# An antibody Fv against the small subunit of nitrite reductase

The surface covered by the binder was a patch of short strands and loops on the small subunit of nitrite reductase (NADH) from Actinomycetes. The strands offered valines, a leucine and a tyrosine, with a few polar neighbors. The loops added two histidines and a stretch running through threonine, serines and glutamate.

Target sequence, possibly a single domain of the protein: MSVLEQSTAAGVRAWTVGRVEDVPLGEGRAFVAGETPVAVFRLRDGSLHATQAACPHAGGPLADGQTDASVLVCPLHLYAFRWRDGGCTSSELTLRTYPVRDVDDALVVDL

Starting Fv: VH: EVQLVESGGGLVQPGGSLRLSCAASGFTLSKFIIHWVRQAPGKGLEWVAATNVDVTVSTYADSVKGRFTISADTSKNTAYLQMNSLRAEDTAVYYCARDSGGYPPIIAYWGQGTLVTVSS VL: DIQMTQSPSSLSASVGDRVTITCRASQSIYNALAWYQQKPGKAPKLLIYSASTLQSGVPSRFSGSRSGTDFTLTISSLQPEDFATYYCQQDYRPYTFGQGTKVEIK

The predicted pose of the binder on its target:
């Protein structure tokens, strides 16, 4: 039995990228899911969100961005992306987001 | 027509405070990134600060961090720059500017500027 | 911080001359560079963005180019209204202006 890698429907794979405790409340951290850089955020209410690591605008480090319940703000040029749909509040840019779960304190990202 | 009109400049002593206003018309302030850029007399341009008004997130140049604060009143479509602990080197014309509203993030529309003089 | 070094700091040229102004970034900024024109007592005006894309309404005698971290603004045939100071500005991390190049027409 292998727990290193699990396929989900439609070819999406589950990746264990780190531990929940690696991401302080209200902050984000960068990880690698397979070969894909991702950012994982832990909001004040404890919810988890995962995104592409680099801002779609100019590659800003999204893991360093400010968050609230509704948005992630890239620290470089301040574009805000909604958690709900990845849409930017001030442009047509979109942010790739990924499902993320807490599995026994492990961060599991589907991509 | 996109317009930005700065006001509130004047003479102030070192250590003093001043609040600049940037009245916007022709666009909704909260849909764009608003910048402050300054230019000391006879000198070049220096970016000072920016804000995403909708989400109330701001970033500042190191030279003003901790002393300057951006705020906005969306009901008046107006942004503000609160300047505290002013120094002689803060003497400049202060421009309010708006980004292009998309990609790339150009500082595209500029106001006329307001002069701040910090002198004893 | 990404430093933008412009050269020359000033120049004099005649109407009709080809003028080049250079700007060097202290690190790679890809094509994230804008050029501005500023006339005395006026706000800056955007000329070029993304290193080489001409802003709407800007005369075609203005052009921009990039070679690595070196950027060039060219005015192919200087006109009397081009007397101004020109600034480059990087928008990669997040914003830094060059110190400016004053163009005087003789």
């Amino acid at each position: 039995m292998s727990v290193l890698e699990q396929s989900t429907a439609a070819g999406v794979r589950a990746w264990t990228v780190g531990r929940v405790e690696d991401v302080p409340l209200g902050e984000g951290r960068a990880f690698v899911a397979g070969e894909t850089p991702v950012a994982v955020f832990r909001l004040r209410d404890g919810s988890l969100h995962a995104t592409q690591a680099a801002c779609p605008h100019a590659g800003g480090p999204l893991a360093d961005g400010q968050t609230d319940a509704s948005v992630l703000v890239c620290p470089l040029h301040l574009y805000a992306f909604r958690w709900r749909d990845g849409g930017c509040t001030s442009s047509e840019l979109t942010l790739r987001t990924y499902p993320v779960r807490d599995v026994d304190d492990a961060l599991v990202v589907d991509l | 027509e996109v317009q930005l009109v700065e006001s509130g400049g004047g003479l102030v002593q070192p250590g003093g405070s001043l609040r600049l206003s940037c009245a916007a018309s022709g666009f909704t302030l909260s849909k764009f990134i608003i910048h402050w850029v300054r230019q000391a007399p006879g000198k070049g341009l220096e970016w000072v600060a920016a804000t995403n008004v909708d989400v109330t997130v701001s970033t500042y140049a190191d030279s003003v961090k901790g002393r300057f604060t951006i705020s906005a009143d969306t009901s008046k479509n107006t942004a503000y720059l609160q300047m505290n602990s002013l120094r002689a080197e803060d003497t400049a014309v202060y421009y309010c500017a708006r980004d292009s509203g998309g990609y790339p993030p150009i500082i595209a529309y500029w106001g006329q500027g307001t002069l701040v003089t910090v002198s004893s | 911080d990404i430093q933008m070094t412009q050269s020359p700091s000033s120049l004099s040229a005649s109407v009709g001359d080809r003028v080049t102004i250079t700007c060097r970034a202290s690190q790679s900024i890809y094509n994230a560079l804008a050029w501005y024109q500023q006339k005395p007592g006026k706000a800056p005006k955007l000329l070029i963005y993304s290193a080489s894309t001409l802003q709407s309404g800007v005369p075609s005698r203005f052009s921009g180019s990039r070679s690595g971290t070196d950027f060039t603004l060219t005015i192919s045939s200087l006109q009397p209204e081009d007397f101004a100071t020109y600034y480059c500005q990087q928008d990669y991390r997040p914003y830094t202006f060059g110190q400016g190049t004053k163009v005087e027409i003789k």

Numbering ran sequentially along each chain. The structures and every effect on binding described here came from a predictive model, so they are plausible estimates and not measurements. Each variant carried one substitution and was compared with the incumbent, the best design up to that point. The starting design could not be placed on the target with confidence.

## CDR-L3 and the heavy-chain loops

The first variant changed Y to H at position 95 of the light chain, in CDR-L3, and was level with the incumbent by the score. Histidine kept an aromatic ring while making it smaller and more polar. Neither design had a reliable pose, so there were no contacts to compare, and the tyrosine stayed.

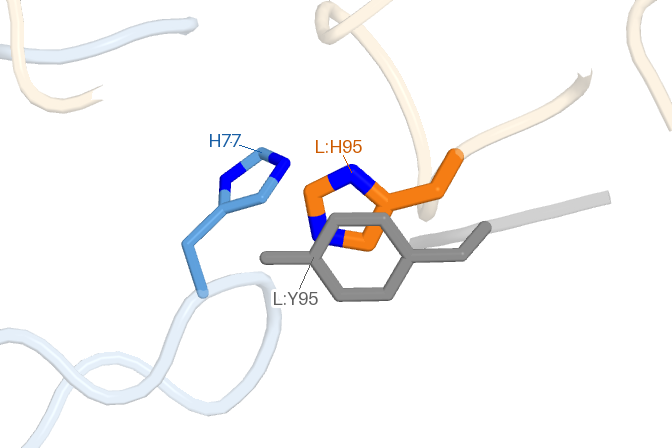
Light-chain Y to H at position 95 near target H77, with the old side chain in gray, the new one in orange and target residues in blue. In every panel, a dashed line is a polar contact in that particular model; the discussion ignores those that don't recur across predictions.

Changing T to K at position 59 of the heavy chain, in CDR-H2, also made little difference to the score. This variant could be placed: the lysine hydrogen-bonded to the backbone of target P75 and packed against target L78, as suits a long hydrocarbon chain with a polar tip. Those contacts brought no clear advantage, and the starting design remained the incumbent.

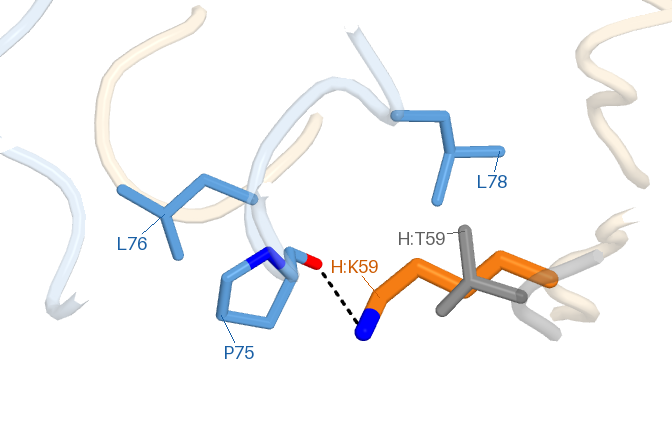
Heavy-chain T to K at position 59, with target P75, L76 and L78.

The calculation disfavored G to K at position 101 of the heavy chain, in CDR-H3. With no dependable pose before or after, contacts could not explain the result. Lysine added bulk and charge, and may have restricted a loop that relied on glycine's flexibility.

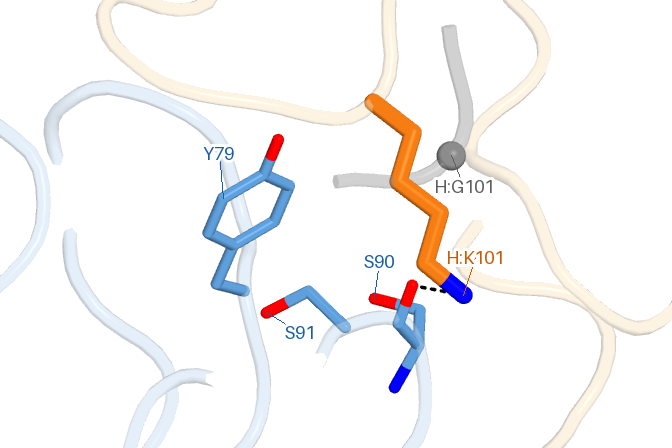
Heavy-chain G to K at position 101, with target Y79, S90 and S91.

A variant with V to F at position 57 of the heavy chain, in CDR-H2, was inferior by the score. Both residues were hydrophobic, so the larger size and flat shape of the ring were the likelier problem, although neither design was placed firmly enough to show it.

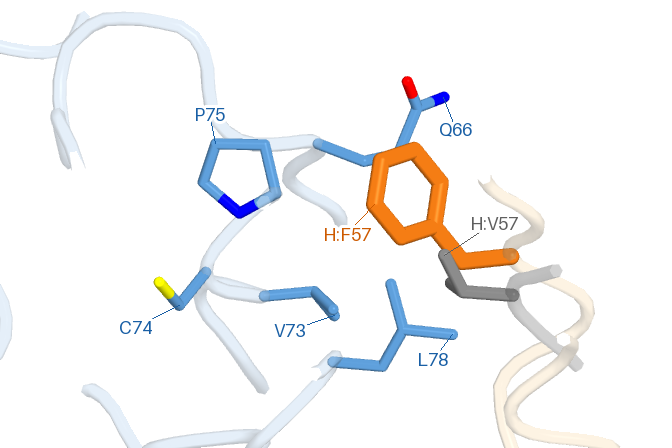
Heavy-chain V to F at position 57, with target Q66, V73, P75 and L78.

At the start of CDR-H2, heavy-chain A to P at position 50 was disfavored as well. The pose remained uncertain. Proline lacks a backbone NH and fits poorly within a strand, so it may have disturbed the base of the loop.

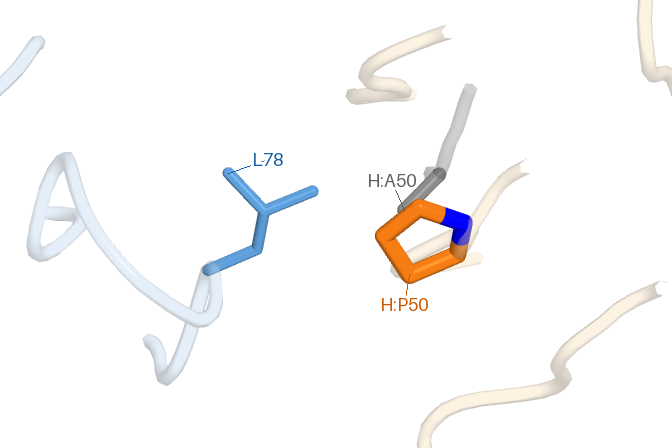
Heavy-chain A to P at position 50, with target L78.

## CDR-H3 and the base of CDR-H2

Heavy-chain D to I at position 99, near the start of CDR-H3, was favored by the calculation and became the incumbent. The aspartate design had no trustworthy placement, whereas this one settled with the isoleucine grazing target Y79 and S90. So light a contact suggested that removing the charge mattered as much as adding packing. A carboxylate is costly to shield from water beside an aromatic ring, where a hydrocarbon side chain sits comfortably.

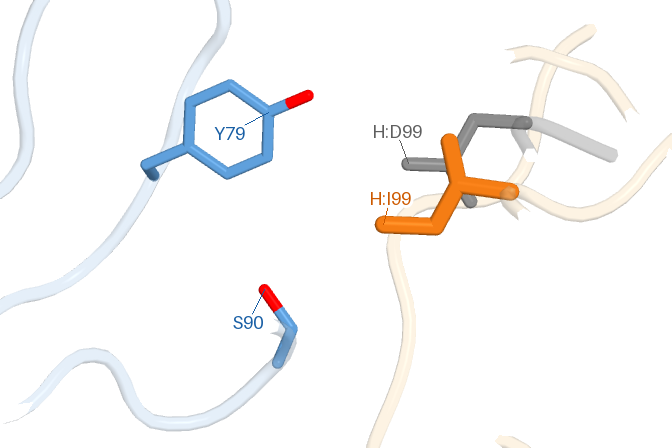
Heavy-chain D to I at position 99, with target Y79 and S90.

Substituting T to W at position 51 of the heavy chain, in CDR-H2, gave a variant far inferior by the score. The threonine had only brushed target L78, and with tryptophan the model could no longer place the binder reliably. That marginal contact evidently did not signal spare room, and the large ring may have distorted the loop.

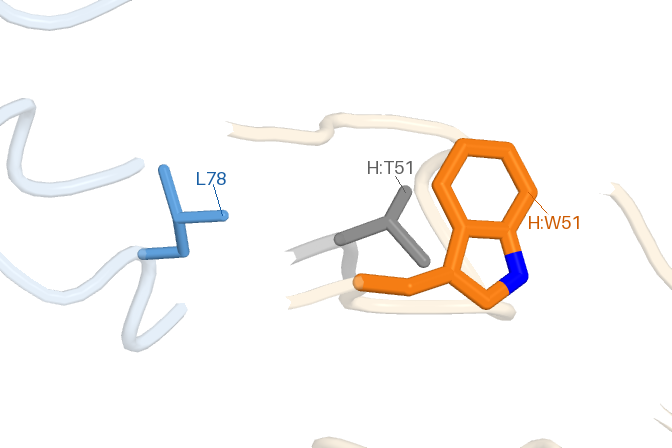
Heavy-chain T to W at position 51, with target L78.

The calculation strongly disfavored heavy-chain G to L at position 102, in CDR-H3. The glycine had rested lightly against target S91 and E92, and the leucine variant had no convincing pose. Glycine lets a backbone approach closely and bend in ways other residues resist, and leucine probably removed one or both freedoms.

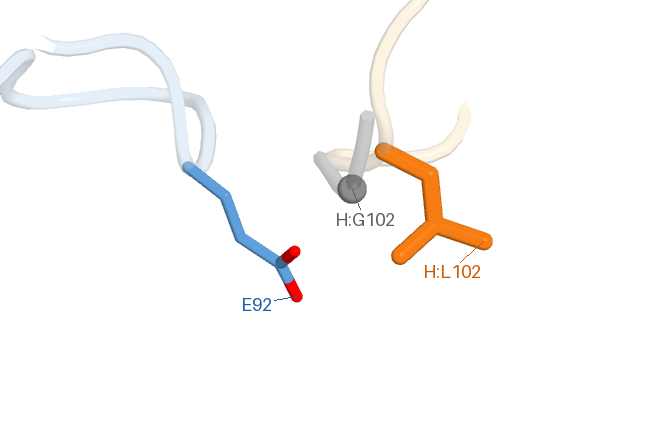
Heavy-chain G to L at position 102, with target E92.

Further along CDR-H3, heavy-chain P to D at position 104 was superior by the score and was carried forward alongside I99. Neither residue touched the target consistently, and neighboring heavy-chain Y103 lost its packing against target L93, so the contacts did not account for the gain. Releasing a rigid proline may have let the loop settle differently, with the aspartate's charge left in water.

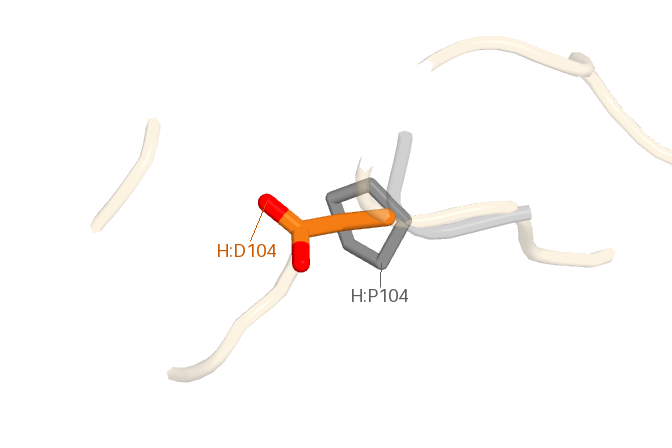
Heavy-chain P to D at position 104, with no target residue close enough to be drawn.

## CDR-H2 and CDR-H3 along the target's strands

Heavy-chain V to Y at position 57 was far inferior to the incumbent by the score. The valine had packed against target Q66 and V73, while the tyrosine variant could not be positioned with confidence. Together with the earlier phenylalanine, this suggested that the site suited a compact side chain better than an aromatic ring, with or without a hydroxyl.

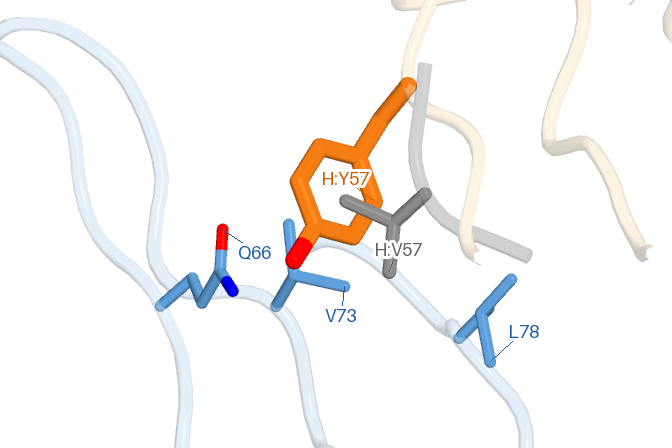
Heavy-chain V to Y at position 57, with target Q66, V73 and L78.

The substitution N to K at position 52 of the heavy chain, in CDR-H2, was heavily disfavored. The asparagine had formed a hydrogen bond to the backbone of target L78, and no reliable pose survived its replacement. A short, neutral amide can meet a strand's backbone at close range. Lysine was probably too long for that geometry, and it brought a charge to a largely hydrophobic area.

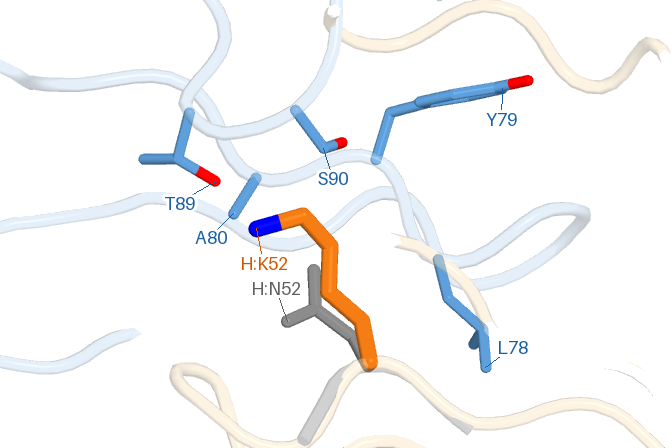
Heavy-chain N to K at position 52, with the variant laid onto the earlier design's pose beside target L78, Y79 and A80.

In CDR-H3, heavy-chain P to S at position 105 proved inferior by the score. The proline had packed against target Y79, S91 and L93. Serine kept only Y79 of these, but hydrogen-bonded through its backbone to target H57 and Y79 and through its side chain to H57. Heavy-chain Y103 regained target L93, and heavy-chain D104 made a backbone hydrogen bond to target Y79.

Hydrogen bonds were lost elsewhere, however: between the backbones of heavy-chain G102 and target E92, from light-chain D91 to target H57, and from the backbone of light-chain P94 to target H77. The new bonds apparently did not make up for these, or for the proline's packing and rigidity.

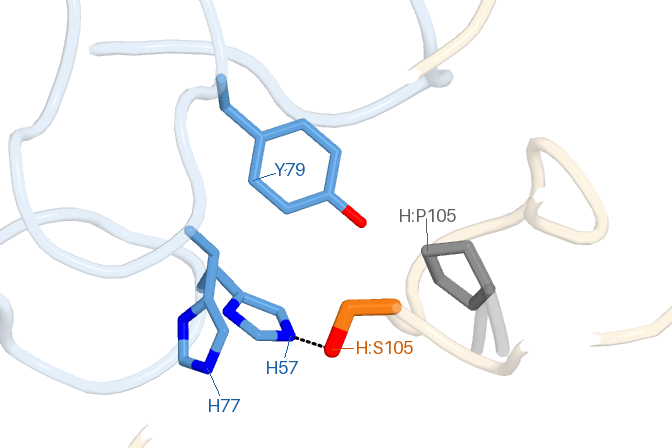
Heavy-chain P to S at position 105, with the old binder laid onto the new pose beside target H57, H77 and Y79.

Heavy-chain A to W at position 50 was strongly disfavored by the calculation. The alanine had made only slight contact with target L78, and the tryptophan variant lacked a dependable pose, probably through crowding. Since proline had also fared worse, the position seemed to suit a small residue with an ordinary backbone.

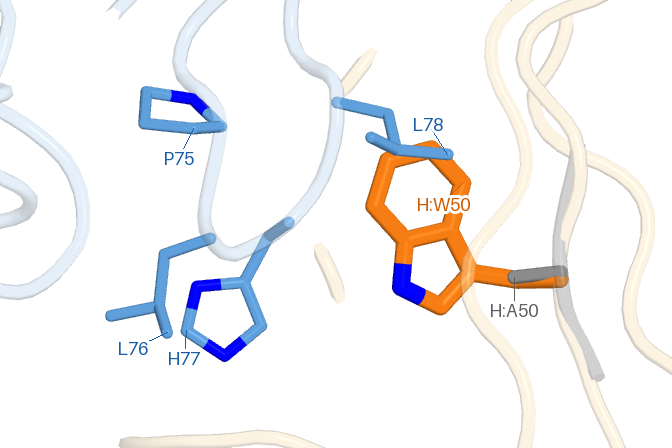
Heavy-chain A to W at position 50, with the variant laid onto the earlier design's pose beside target P75, L76, H77 and L78.

The variant with heavy-chain V to Y at position 55, in CDR-H2, was superior by the score and took over as incumbent, retaining I99 and D104. Valine had reached only target V73, whereas tyrosine lay against target V71, V73, A80 and T89. Heavy-chain V57 also gained packing on target L78. These small target side chains seemed to form a shallow, mostly nonpolar surface that the tyrosine could span.

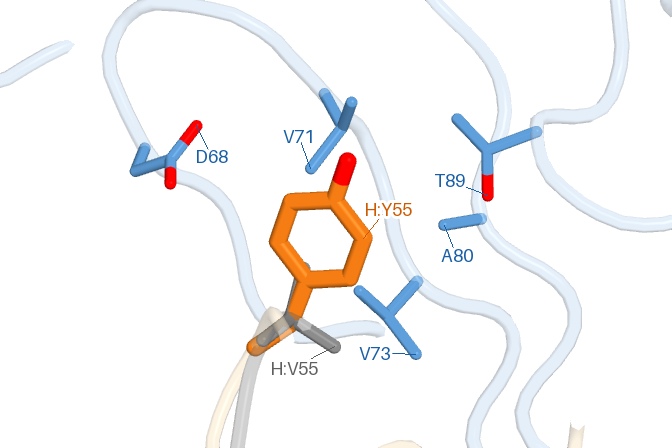
Heavy-chain V to Y at position 55, with target D68, V71, V73, A80 and T89.

## CDR-L3 at the histidine loops, and the tip of CDR-H2

Light-chain R to L at position 93, in CDR-L3, was far inferior by the score. The arginine had hydrogen-bonded to the backbone of target A58 while packing against target L76, and the leucine variant could not be placed reliably. Leucine could offer hydrophobic surface, but it lacked the reach and the polar tip that had apparently let arginine engage two target loops at once.

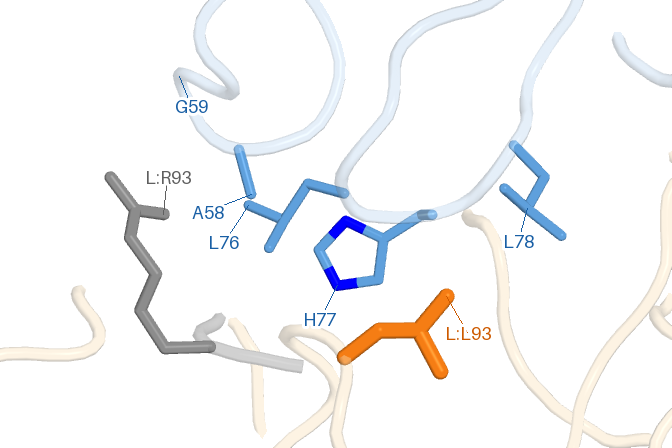
Light-chain R to L at position 93, with the variant laid onto the earlier design's pose beside target A58, G59, L76 and H77.

The calculation disfavored light-chain Y to G at position 95. The tyrosine had packed against target H77. Glycine made no lasting contact, and the backbone hydrogen bond from light-chain P94 to H77 disappeared too. The ring probably both covered the target histidine and steadied the loop. The earlier tie with histidine was compatible with this, though weak evidence in the absence of a pose.

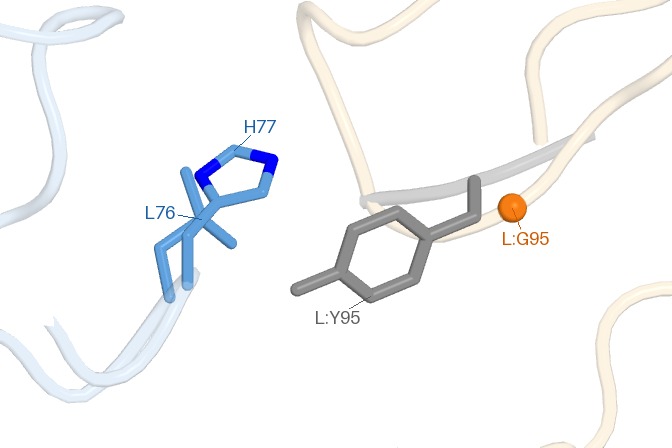
Light-chain Y to G at position 95, with target L76 and H77.

Heavy-chain Y to F at position 55 was sharply disfavored by the calculation. The tyrosine had covered target V71, V73, A80 and T89, yet removing only its hydroxyl left no credible pose. No hydrogen bond had been identified for that hydroxyl, and even valine had supported a pose, so the contacts did not explain the size of the drop. A ring here may have needed a polar end facing water or nearby target D68, but that remained conjecture.

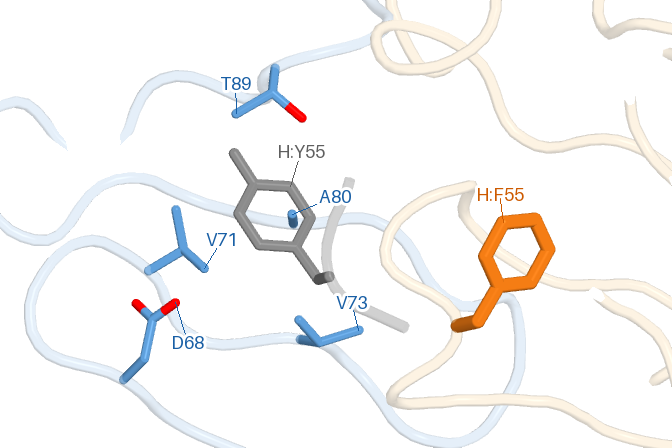
Heavy-chain Y to F at position 55, with the variant laid onto the earlier design's pose beside target D68, V71, V73, A80 and T89.

## What the predictions favored on this surface

The best design carried three heavy-chain substitutions: D to I at position 99, P to D at position 104 and V to Y at position 55. It was far superior to the start by the score, although its predicted interface was only moderately confident.

Final Fv: VH: EVQLVESGGGLVQPGGSLRLSCAASGFTLSKFIIHWVRQAPGKGLEWVAATNVDYTVSTYADSVKGRFTISADTSKNTAYLQMNSLRAEDTAVYYCARISGGYDPIIAYWGQGTLVTVSS VL: DIQMTQSPSSLSASVGDRVTITCRASQSIYNALAWYQQKPGKAPKLLIYSASTLQSGVPSRFSGSRSGTDFTLTISSLQPEDFATYYCQQDYRPYTFGQGTKVEIK

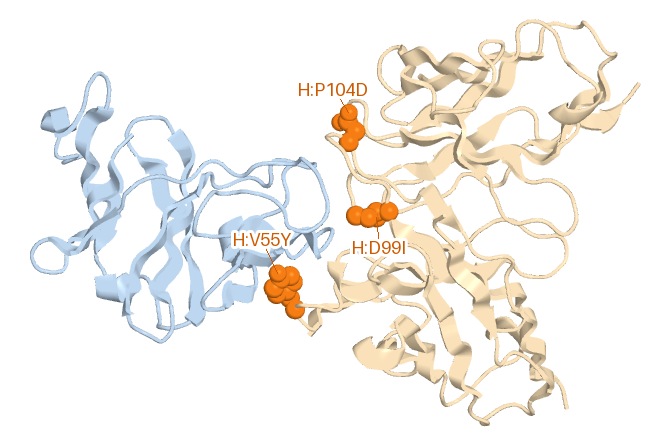
The whole final complex, with the target in pale blue, the binder in pale orange and the side chains that differ from the start as orange spheres.

The predictions favored compact, uncharged side chains around target L78 and Y79. Heavy-chain I33, V57 and T59 packed on L78, while heavy-chain I33, I99 and P105 packed on Y79, and the short amide of heavy-chain N52 bonded to the L78 backbone. On the adjoining patch of target V71, V73, A80 and T89, the calculation preferred tyrosine at heavy-chain 55 over both valine and phenylalanine.

At target E92, the model favored glycine at heavy-chain 102, which made a backbone-to-backbone hydrogen bond while heavy-chain Y103 packed alongside. The target's histidine loops drew a mixture of polar groups and rings from the light chain: D91 bonded to H57, D91 and P94 used their backbones to bond to H77, Y92 packed on A58, and Y95 packed on H77. The long, polar light-chain R93 linked target A58 and L76.

The predictions argued against large aromatics at heavy-chain 50, 51 and 57, proline at 50, lysine at 52, aspartate at 99, and bulky replacements for the glycines at 101 and 102. Proline was preferred to serine at heavy-chain 105, but aspartate to proline at 104. On the light chain, they argued against losing the polar reach of R93 or stripping the side chain from Y95. New hydrogen bonds alone did not ensure better predicted binding, particularly when established contacts were lost along the way.